Mutating a nanobody against a bacterial phosphoribosylformylglycinamidine synthase

The target is bacterial phosphoribosylformylglycinamidine synthase, possibly a single domain of it: MSATEIEGMIRAGIPDATVEMTDLAGDNDHWQARVTSPAFAGKSRVQQHKMVYDALGGKMGGTLHALQLTTALPS

The starting binder is a nanobody, numbered sequentially along its chain: QVQLVESGGGLVQVGGSLRLSCVVSGSIFSIYILGWYRQAPGKRREMVADILGSSLVDYAGSVKGRFTISRDNAKKTSYLQMNNVKPEDTGVYYCRLHNIRSYWGQGTQVTVSS

Structure prediction before any mutation:
Amino acid sequence: MSATEIEGMIRAGIPDATVEMTDLAGDNDHWQARVTSPAFAGKSRVQQHKMVYDALGGKMGGTLHALQLTTALPS
Amino acid sequence: QVQLVESGGGLVQVGGSLRLSCVVSGSIFSIYILGWYRQAPGKRREMVADILGSSLVDYAGSVKGRFTISRDNAKKTSYLQMNNVKPEDTGVYYCRLHNIRSYWGQGTQVTVSS
Repeated sequence: MSATEIEGMIRAGIPDATVEMTDLAGDNDHWQARVTSPAFAGKSRVQQHKMVYDALGGKMGGTLHALQLTTALPS
Repeated sequence: QVQLVESGGGLVQVGGSLRLSCVVSGSIFSIYILGWYRQAPGKRREMVADILGSSLVDYAGSVKGRFTISRDNAKKTSYLQMNNVKPEDTGVYYCRLHNIRSYWGQGTQVTVSS
């Protein structure tokens, strides 16, 4: 699954998000994502992670299995 | 493959305490949320507690102040300490591992008796 596809899904669910993708192994399979959004304001870190996971939901066809996620507010 | 095995369920008296454990086995690359959910007969499965990392927690309002979730990342184990249990806490308790997928245990029965 490509970085562009993952970013597209996240931004579809969190329209104001900025997504920074890193291919951890160079294999287009093990990703790190840093997702920044003002929509995270007032939400716990657990809730922020759930928002991203929901945006990626089971609608991906099961090809994304390895994601290291960080969430942040805009600075 | 990821497997979750719950233990510690059983009979507990109203006002008593019980500790549930969930051991995670298999390879997990991602950061993940460990959680406890419960289902009473005829009701939907509901969130009880979630923990992200070592200390970032969320609780359902009905258990806040009575239940405590924790985890031991070295043992890949989640714990649910249930204190001051009430009859409405009766149900099957499921461990959940949540990242981009959800993995569930088979559940452990907790029955609160008077």

Every structure and binding effect described here comes from computation, and none from measurement in a lab.

The first step is Asp50Trp, in the binder's CDR2. The starting design, our incumbent for now, has no reliable placement on the target, so Asp50 has no known partners. Would this mutation make the binder better?

Prediction: Probably not; it looks worse. The variant has no reliable placement either, so contacts cannot explain the cost of trading a small acid for a large aromatic ring.

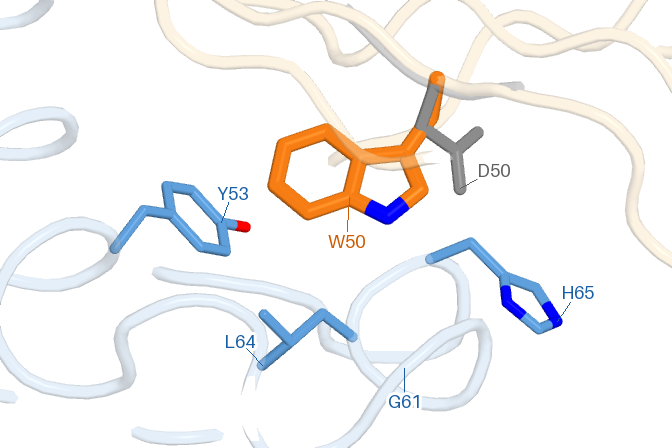
Asp50Trp near target Tyr53, Leu64 and His65, with the old binder laid onto the new pose; close-ups show old side chains gray, new ones orange and target residues blue. These views use one predicted model apiece and draw its polar contacts as dashes; the text follows the consensus of the predictions, so the two can differ.

Asp58, also in CDR2, likewise has no known partners. Would the Asp58Glu variant be a stronger or a weaker candidate for binding the target?

Prediction: Neither; it seems equivalent. Glu58 grazes the target's Ser44 and Gln47. Keeping the charge and adding a carbon apparently changes little, and the incumbent stays.

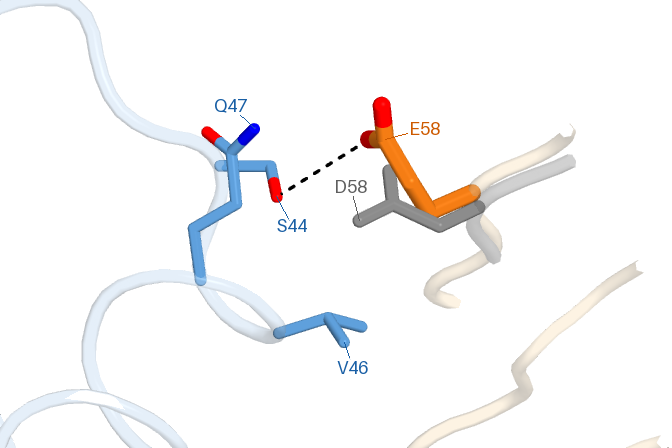
Asp58Glu with target Ser44, Val46 and Gln47.

Asp58Asn keeps the shape of that same side chain and removes its charge. What happens to binding when the binder carries it?

Prediction: Binding probably deteriorates. No trustworthy pose emerges. Set beside the glutamate result, this hints that negative charge is useful here.

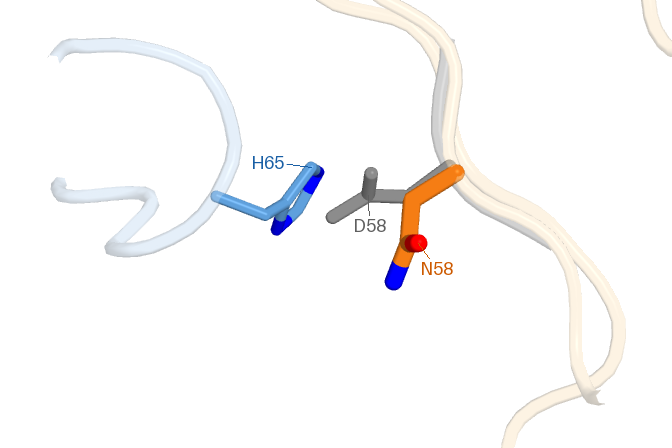
Asp58Asn near target His65, with the old binder laid onto the new pose.

Leu52Asn and Asp58Arg together make a hydrophobic CDR2 residue polar and reverse a charge. Neither old residue has established contacts. What is their effect on binding?

Prediction: Negative. The variant does not settle on the target, and this step alone cannot divide the blame.

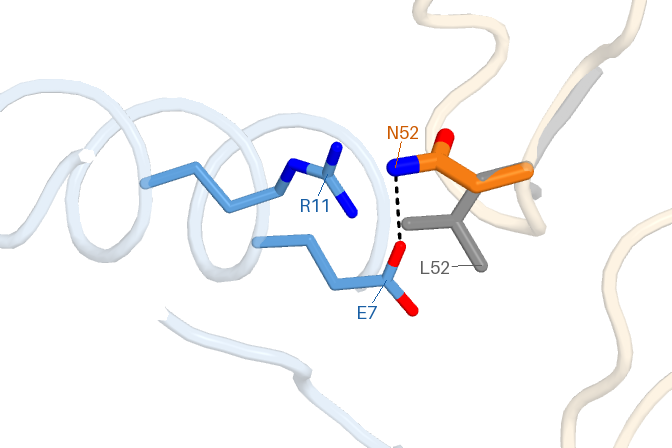
Leu52Asn near target Glu7 and Arg11, with the old binder laid onto the new pose.

Phe29Ser removes a ring from CDR1, while His98Tyr enlarges one in CDR3. The incumbent still offers no contacts to go on. Would the pair make the binder better?

Prediction: Probably not; it looks unchanged. The placement remains uncertain, so both mutations could be neutral or they could cancel. Neither is kept.

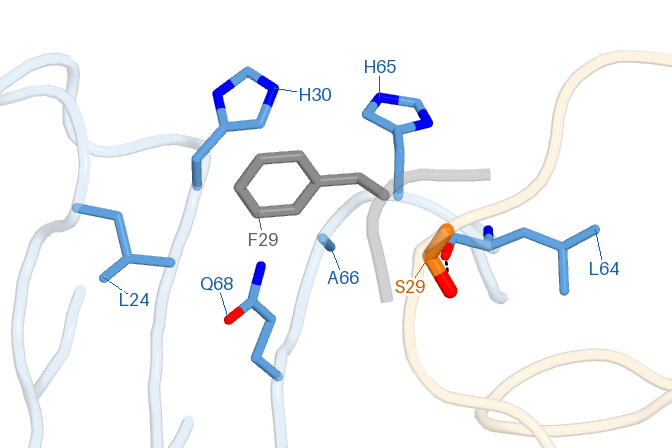
Phe29Ser with target Leu64, His65, Ala66 and Gln68.

Now Asp58Arg comes by itself, again in the unplaced starting design. Is this variant a stronger or a weaker candidate?

Prediction: Weaker, it seems. There is no dependable pose to inspect, but a pattern is forming: glutamate is tolerated at position 58, while asparagine and arginine fare worse. That fits a preference for an acid.

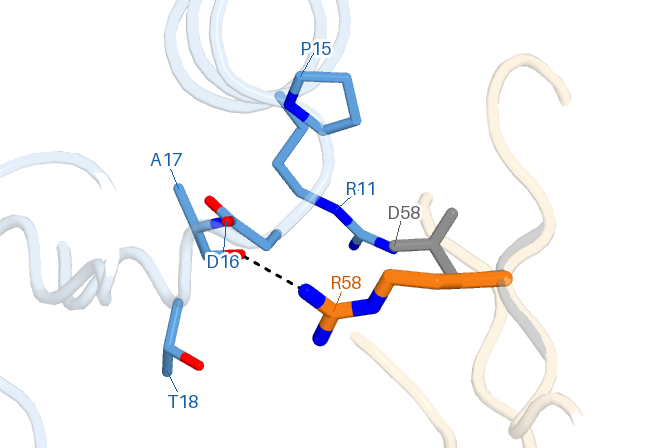
Asp58Arg near target Arg11, Pro15 and Asp16, with the old binder laid onto the new pose.

Ile31Ser puts a small hydroxyl into CDR1, and His98Ile puts a branched hydrocarbon into CDR3. Neither old residue has known partners. What happens to binding with both?

Prediction: Binding probably improves, and this variant becomes the incumbent. It has a defined pose. The binder's Ser31 hydrogen-bonds to the backbone of target Leu67 and Leu69, rests against Gln68 and Leu69, and uses its own backbone to bond with Tyr53. Ile98 only brushes target Lys50 and Tyr53.

Target residues 66 to 69 form a strand, and a serine can approach a strand's polar backbone and bond to it in a way isoleucine's side chain cannot. That makes Ser31 an appealing explanation, though neither mutation is tested alone.

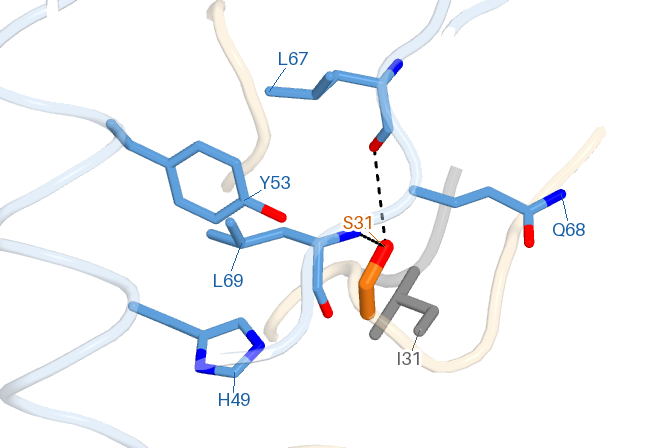
Ile31Ser with target Tyr53, Leu67, Gln68 and Leu69.

In this incumbent, CDR1's Phe29 lies against Ala66 and Gln68 of the target strand. What is the effect of Phe29Ser on binding?

Prediction: Positive, and it is carried forward. Ser29 makes a backbone hydrogen bond to target Gln68, and its neighbours adjust. Ser30 now bonds to the backbone of target Leu67, while Ser31 pairs backbone to backbone with Leu67 and bonds to Gln68. In exchange, Ser31 stops leaning on target Leu69, the binder's Ile33 leaves target Lys50, and its Asp58 loses a hydrogen bond to target Ser44.

Removing the ring plausibly lets CDR1 lie closer along the strand. The same mutation brought no gain alongside His98Tyr, so its value may depend on the loop already having a foothold.

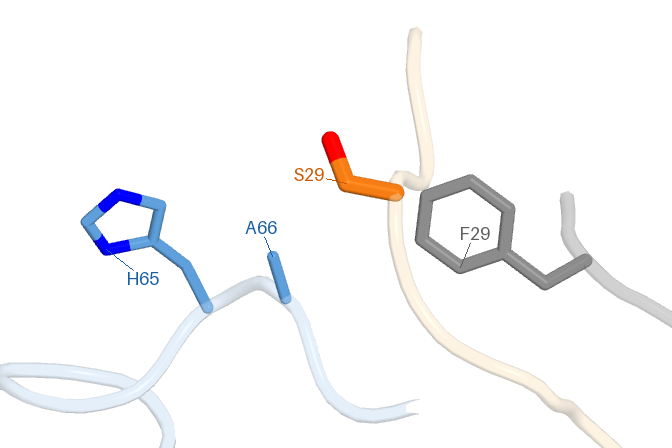
Phe29Ser near target His65 and Ala66, with the old binder laid onto the new pose.

Asn99, in CDR3, sits against Tyr53 on the target's helix. Would Asn99Ser make the binder better?

Prediction: Probably, yes, and we have a new incumbent. Ser99 hardly reaches Tyr53, but the binder's Ile100 now presses against it. The smaller residue may be making room for a hydrophobic neighbour better suited to an aromatic ring.

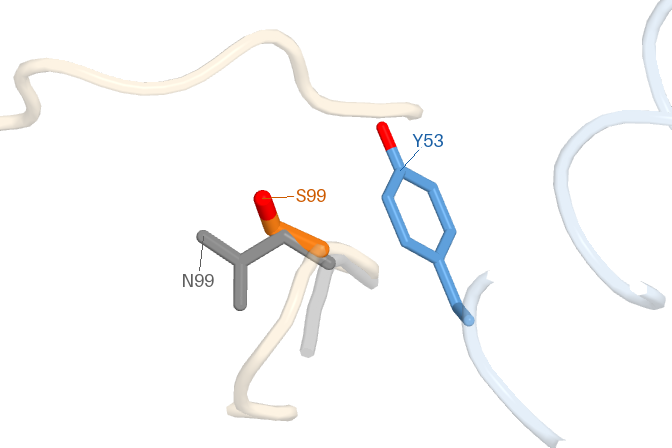
Asn99Ser with target Tyr53.

Ser31Arg and Ser99Asp introduce opposite charges into CDR1 and CDR3. Ser31 currently hydrogen-bonds with target Tyr53, Leu67, Gln68 and Leu69, while Ser99 skims Tyr53. Is the double mutant a stronger or a weaker candidate?

Prediction: Much weaker, it seems. The defined pose is lost. Arginine is probably too long for the serine's place beside the strand, but an acid next to target Tyr53 could also be costly, and the two effects cannot be separated.

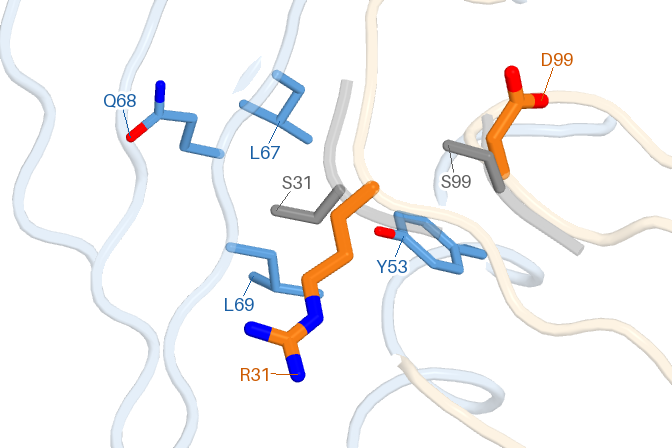
Ser31Arg and Ser99Asp with target Tyr53, Leu67, Gln68 and Leu69.

Ile33, in CDR1, nestles against Val46 and Tyr53 of the target helix. What happens to binding with Ile33Trp?

Prediction: Binding probably deteriorates sharply. The variant can no longer be placed with confidence. Tryptophan is also hydrophobic, so the likely trouble is shape: a broad, rigid ring system where a compact side chain fitted.

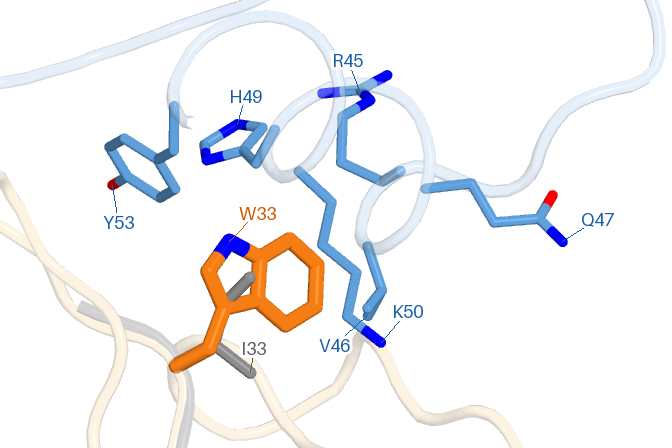
Ile33Trp laid onto the earlier pose, with target Val46, His49, Lys50 and Tyr53.

Leu52, in CDR2, covers Arg45, Val46 and His49 on that same helix. What is the effect of Leu52Gly on binding?

Prediction: Strongly negative. No convincing pose remains. Glycine has no side chain to cover this patch and also loosens the backbone, so the leucine looks like an anchor.

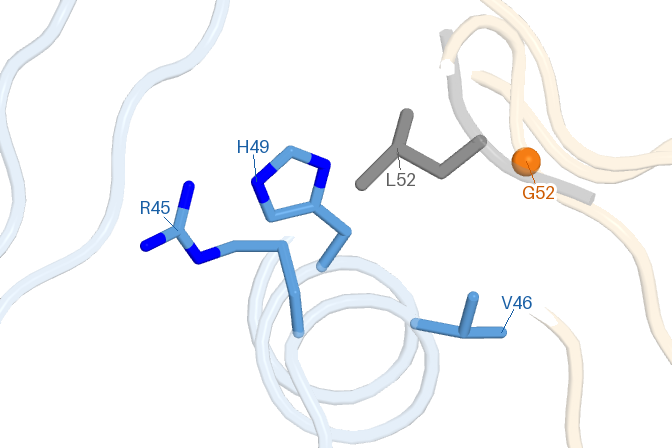
Leu52Gly with target Arg45, Val46 and His49.

Leu52Tyr offers the same three target residues a larger, aromatic side chain. Would it make the binder better?

Prediction: Probably not; it looks far worse. Tyr52 keeps target His49 but lets go of Arg45 and Val46. The binder's Ser31 gains bonds to target Tyr53 and the Leu67 backbone but loses the one to Gln68. Its Ile33 picks up target Lys50, and its Ile100 parts from Tyr53. With both glycine and tyrosine faring badly, the patch appears to favor leucine's intermediate size and shape.

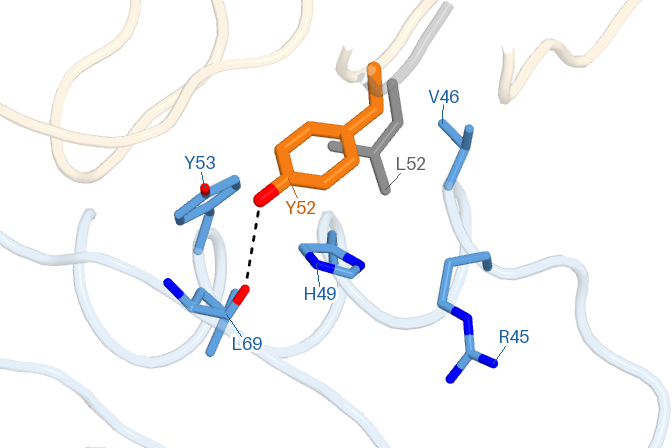
Leu52Tyr with target Arg45, Val46, His49 and Tyr53.

Ser31His alters the CDR1 residue bonded to target Tyr53 and the strand, while Asp58Asn neutralizes a CDR2 residue that now rests on target Val46. Do they give a stronger or a weaker candidate?

Prediction: Far weaker, it seems, with no dependable pose. Histidine can hydrogen-bond, but its ring may not fit where serine does. Asp58Asn was already unfavorable in the starting design, so both mutations are suspects.

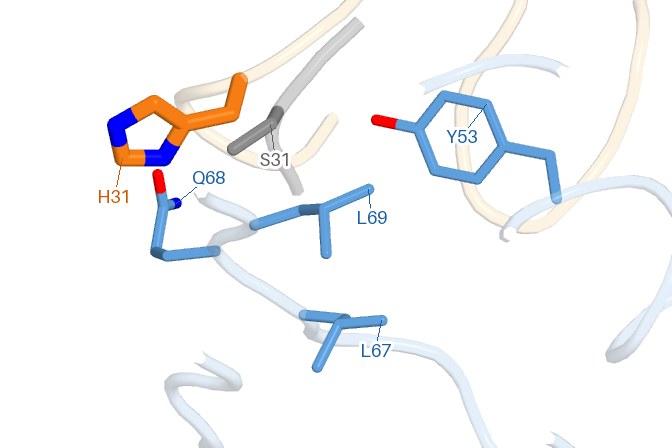
Ser31His laid onto the earlier pose, with target Tyr53, Leu67, Gln68 and Leu69.

The binder's Leu56, in CDR2, leans on target Arg45. What happens to binding with Leu56Gly?

Prediction: Binding probably stays level, so the incumbent stands. Gly56 gives up Arg45 and just grazes target Val46. Unlike Leu52, this leucine seems dispensable, perhaps because contact with a flexible arginine alone is worth little.

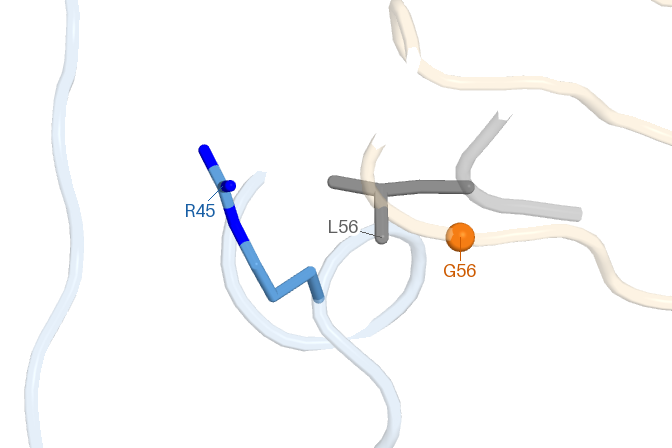
Leu56Gly with target Arg45.

Ser30Val changes a CDR1 residue that lies against target Leu67 and hydrogen-bonds to the backbone of His65 and Leu67. Ile100Ala trims a CDR3 residue touching target Tyr53, Leu64, His65 and Leu67. What is their joint effect on binding?

Prediction: Strongly negative. The binder loses its settled placement. Valine lacks the hydroxyl to bond with the target backbone, and alanine is too short to fill isoleucine's place. Either loss could account for the result.

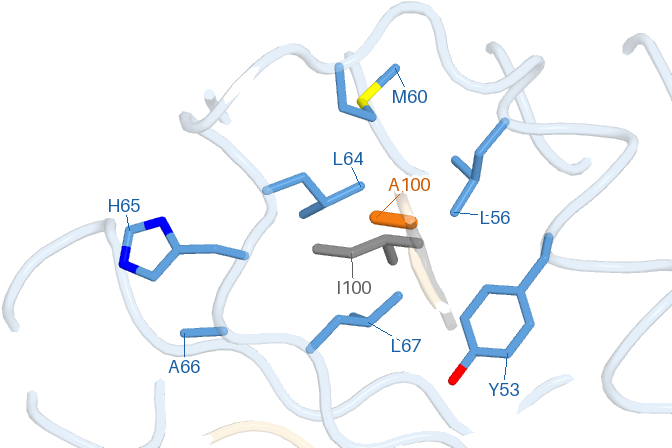
Ile100Ala with target Tyr53, Leu64, His65 and Leu67.

Ser55Gly and Leu56Gly put adjacent glycines into CDR2. Ser55 has no consistent target contact, and the binder's Leu56 still leans on target Arg45. Would the pair make the binder better?

Prediction: Probably, yes, and both are carried forward. Gly55 also has no lasting contact, Gly56 brushes target Val46, and the binder's Ile33 shifts from target Val46 to Lys50. Since Leu56Gly alone was neutral, Ser55Gly makes the difference, at least beside Gly56. The contacts do not clearly say why; glycine's backbone freedom may ease the turn of the loop.

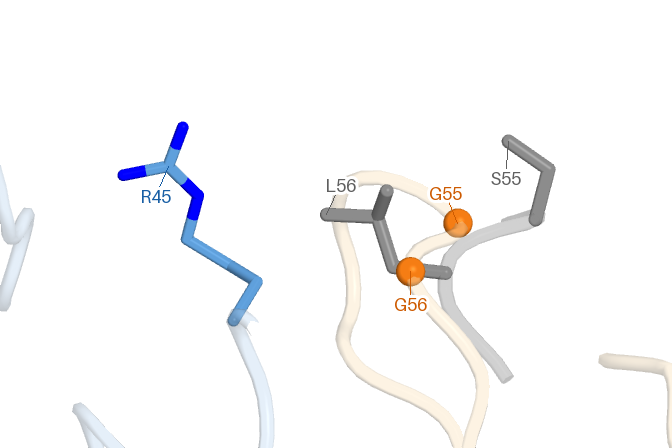
Ser55Gly and Leu56Gly with target Arg45.

Asp58Ser and Arg101Leu each remove a charge. Asp58 in CDR2 rests on target Val46, and Arg101 in CDR3 lies against Met60 in a target loop. Is this variant a stronger or a weaker candidate?

Prediction: Weaker, it seems. Ser58 still meets Val46, but Leu101 leaves Met60 and only skims target Gly62, and the binder's Ile100 loses target Tyr53. A disturbed CDR3 could be responsible, as could the missing acid at position 58.

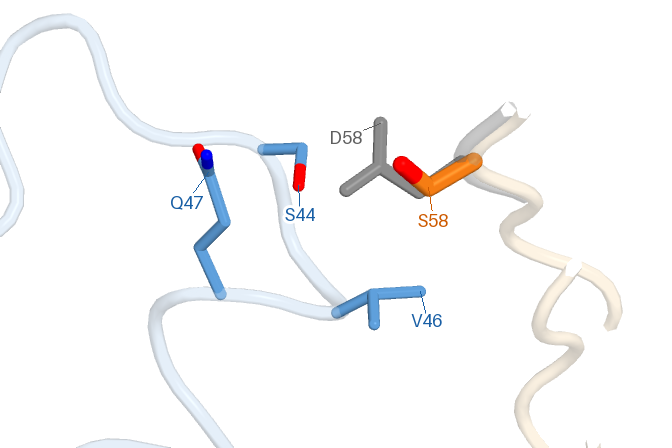
Asp58Ser with target Ser44, Val46 and Gln47.

The best design overall is therefore the incumbent carrying Phe29Ser, Ile31Ser, Ser55Gly, Leu56Gly, His98Ile and Asn99Ser. It is predicted to be a far better binder than the start, with a confidently modelled interface.

Its sequence is: QVQLVESGGGLVQVGGSLRLSCVVSGSISSSYILGWYRQAPGKRREMVADILGSGGVDYAGSVKGRFTISRDNAKKTSYLQMNNVKPEDTGVYYCRLISIRSYWGQGTQVTVSS

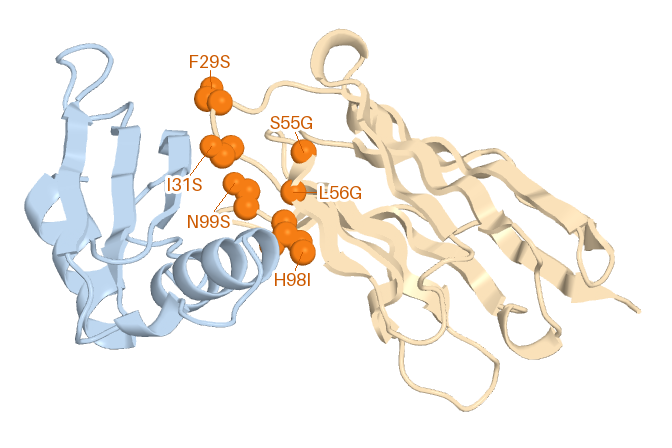
The final complex, with the target pale blue, the binder pale orange and side chains that differ from the start as orange spheres.

So what does this target want? Along its strand from Ala66 to Leu69, and at neighbouring His65, the predictions favor small polar residues. Serines at binder positions 29, 30 and 31 run along this stretch, hydrogen-bonding through their backbones and hydroxyls. Variants with valine at 30, or arginine or histidine at 31, fare much worse, though each carries a second mutation.

On the target helix, the predictions favor medium-sized hydrophobic side chains. The binder's Leu52 covers target Arg45, Val46 and His49, its Ile33 meets Lys50 and Tyr53, and its Ile100 spans Tyr53, Leu64 and His65, apparently helped by a small serine at 99. Target Lys50 also has polar partners: a salt bridge with the binder's Asp50 and a hydrogen bond with framework Tyr37. An acid looks preferable at binder position 58, although its modelled contact with target Val46 does not explain why. The binder's Arg101 reaches target Met60, and glycines suit binder positions 55 and 56 as a pair.

The predictions argue against large rings at binder positions 33, 50 and 52, against stripping the side chain from 52, and against neutralizing or reversing the charge at 58. They favor a binder that lies close along the strand and meets the helix with compact, well-fitted side chains.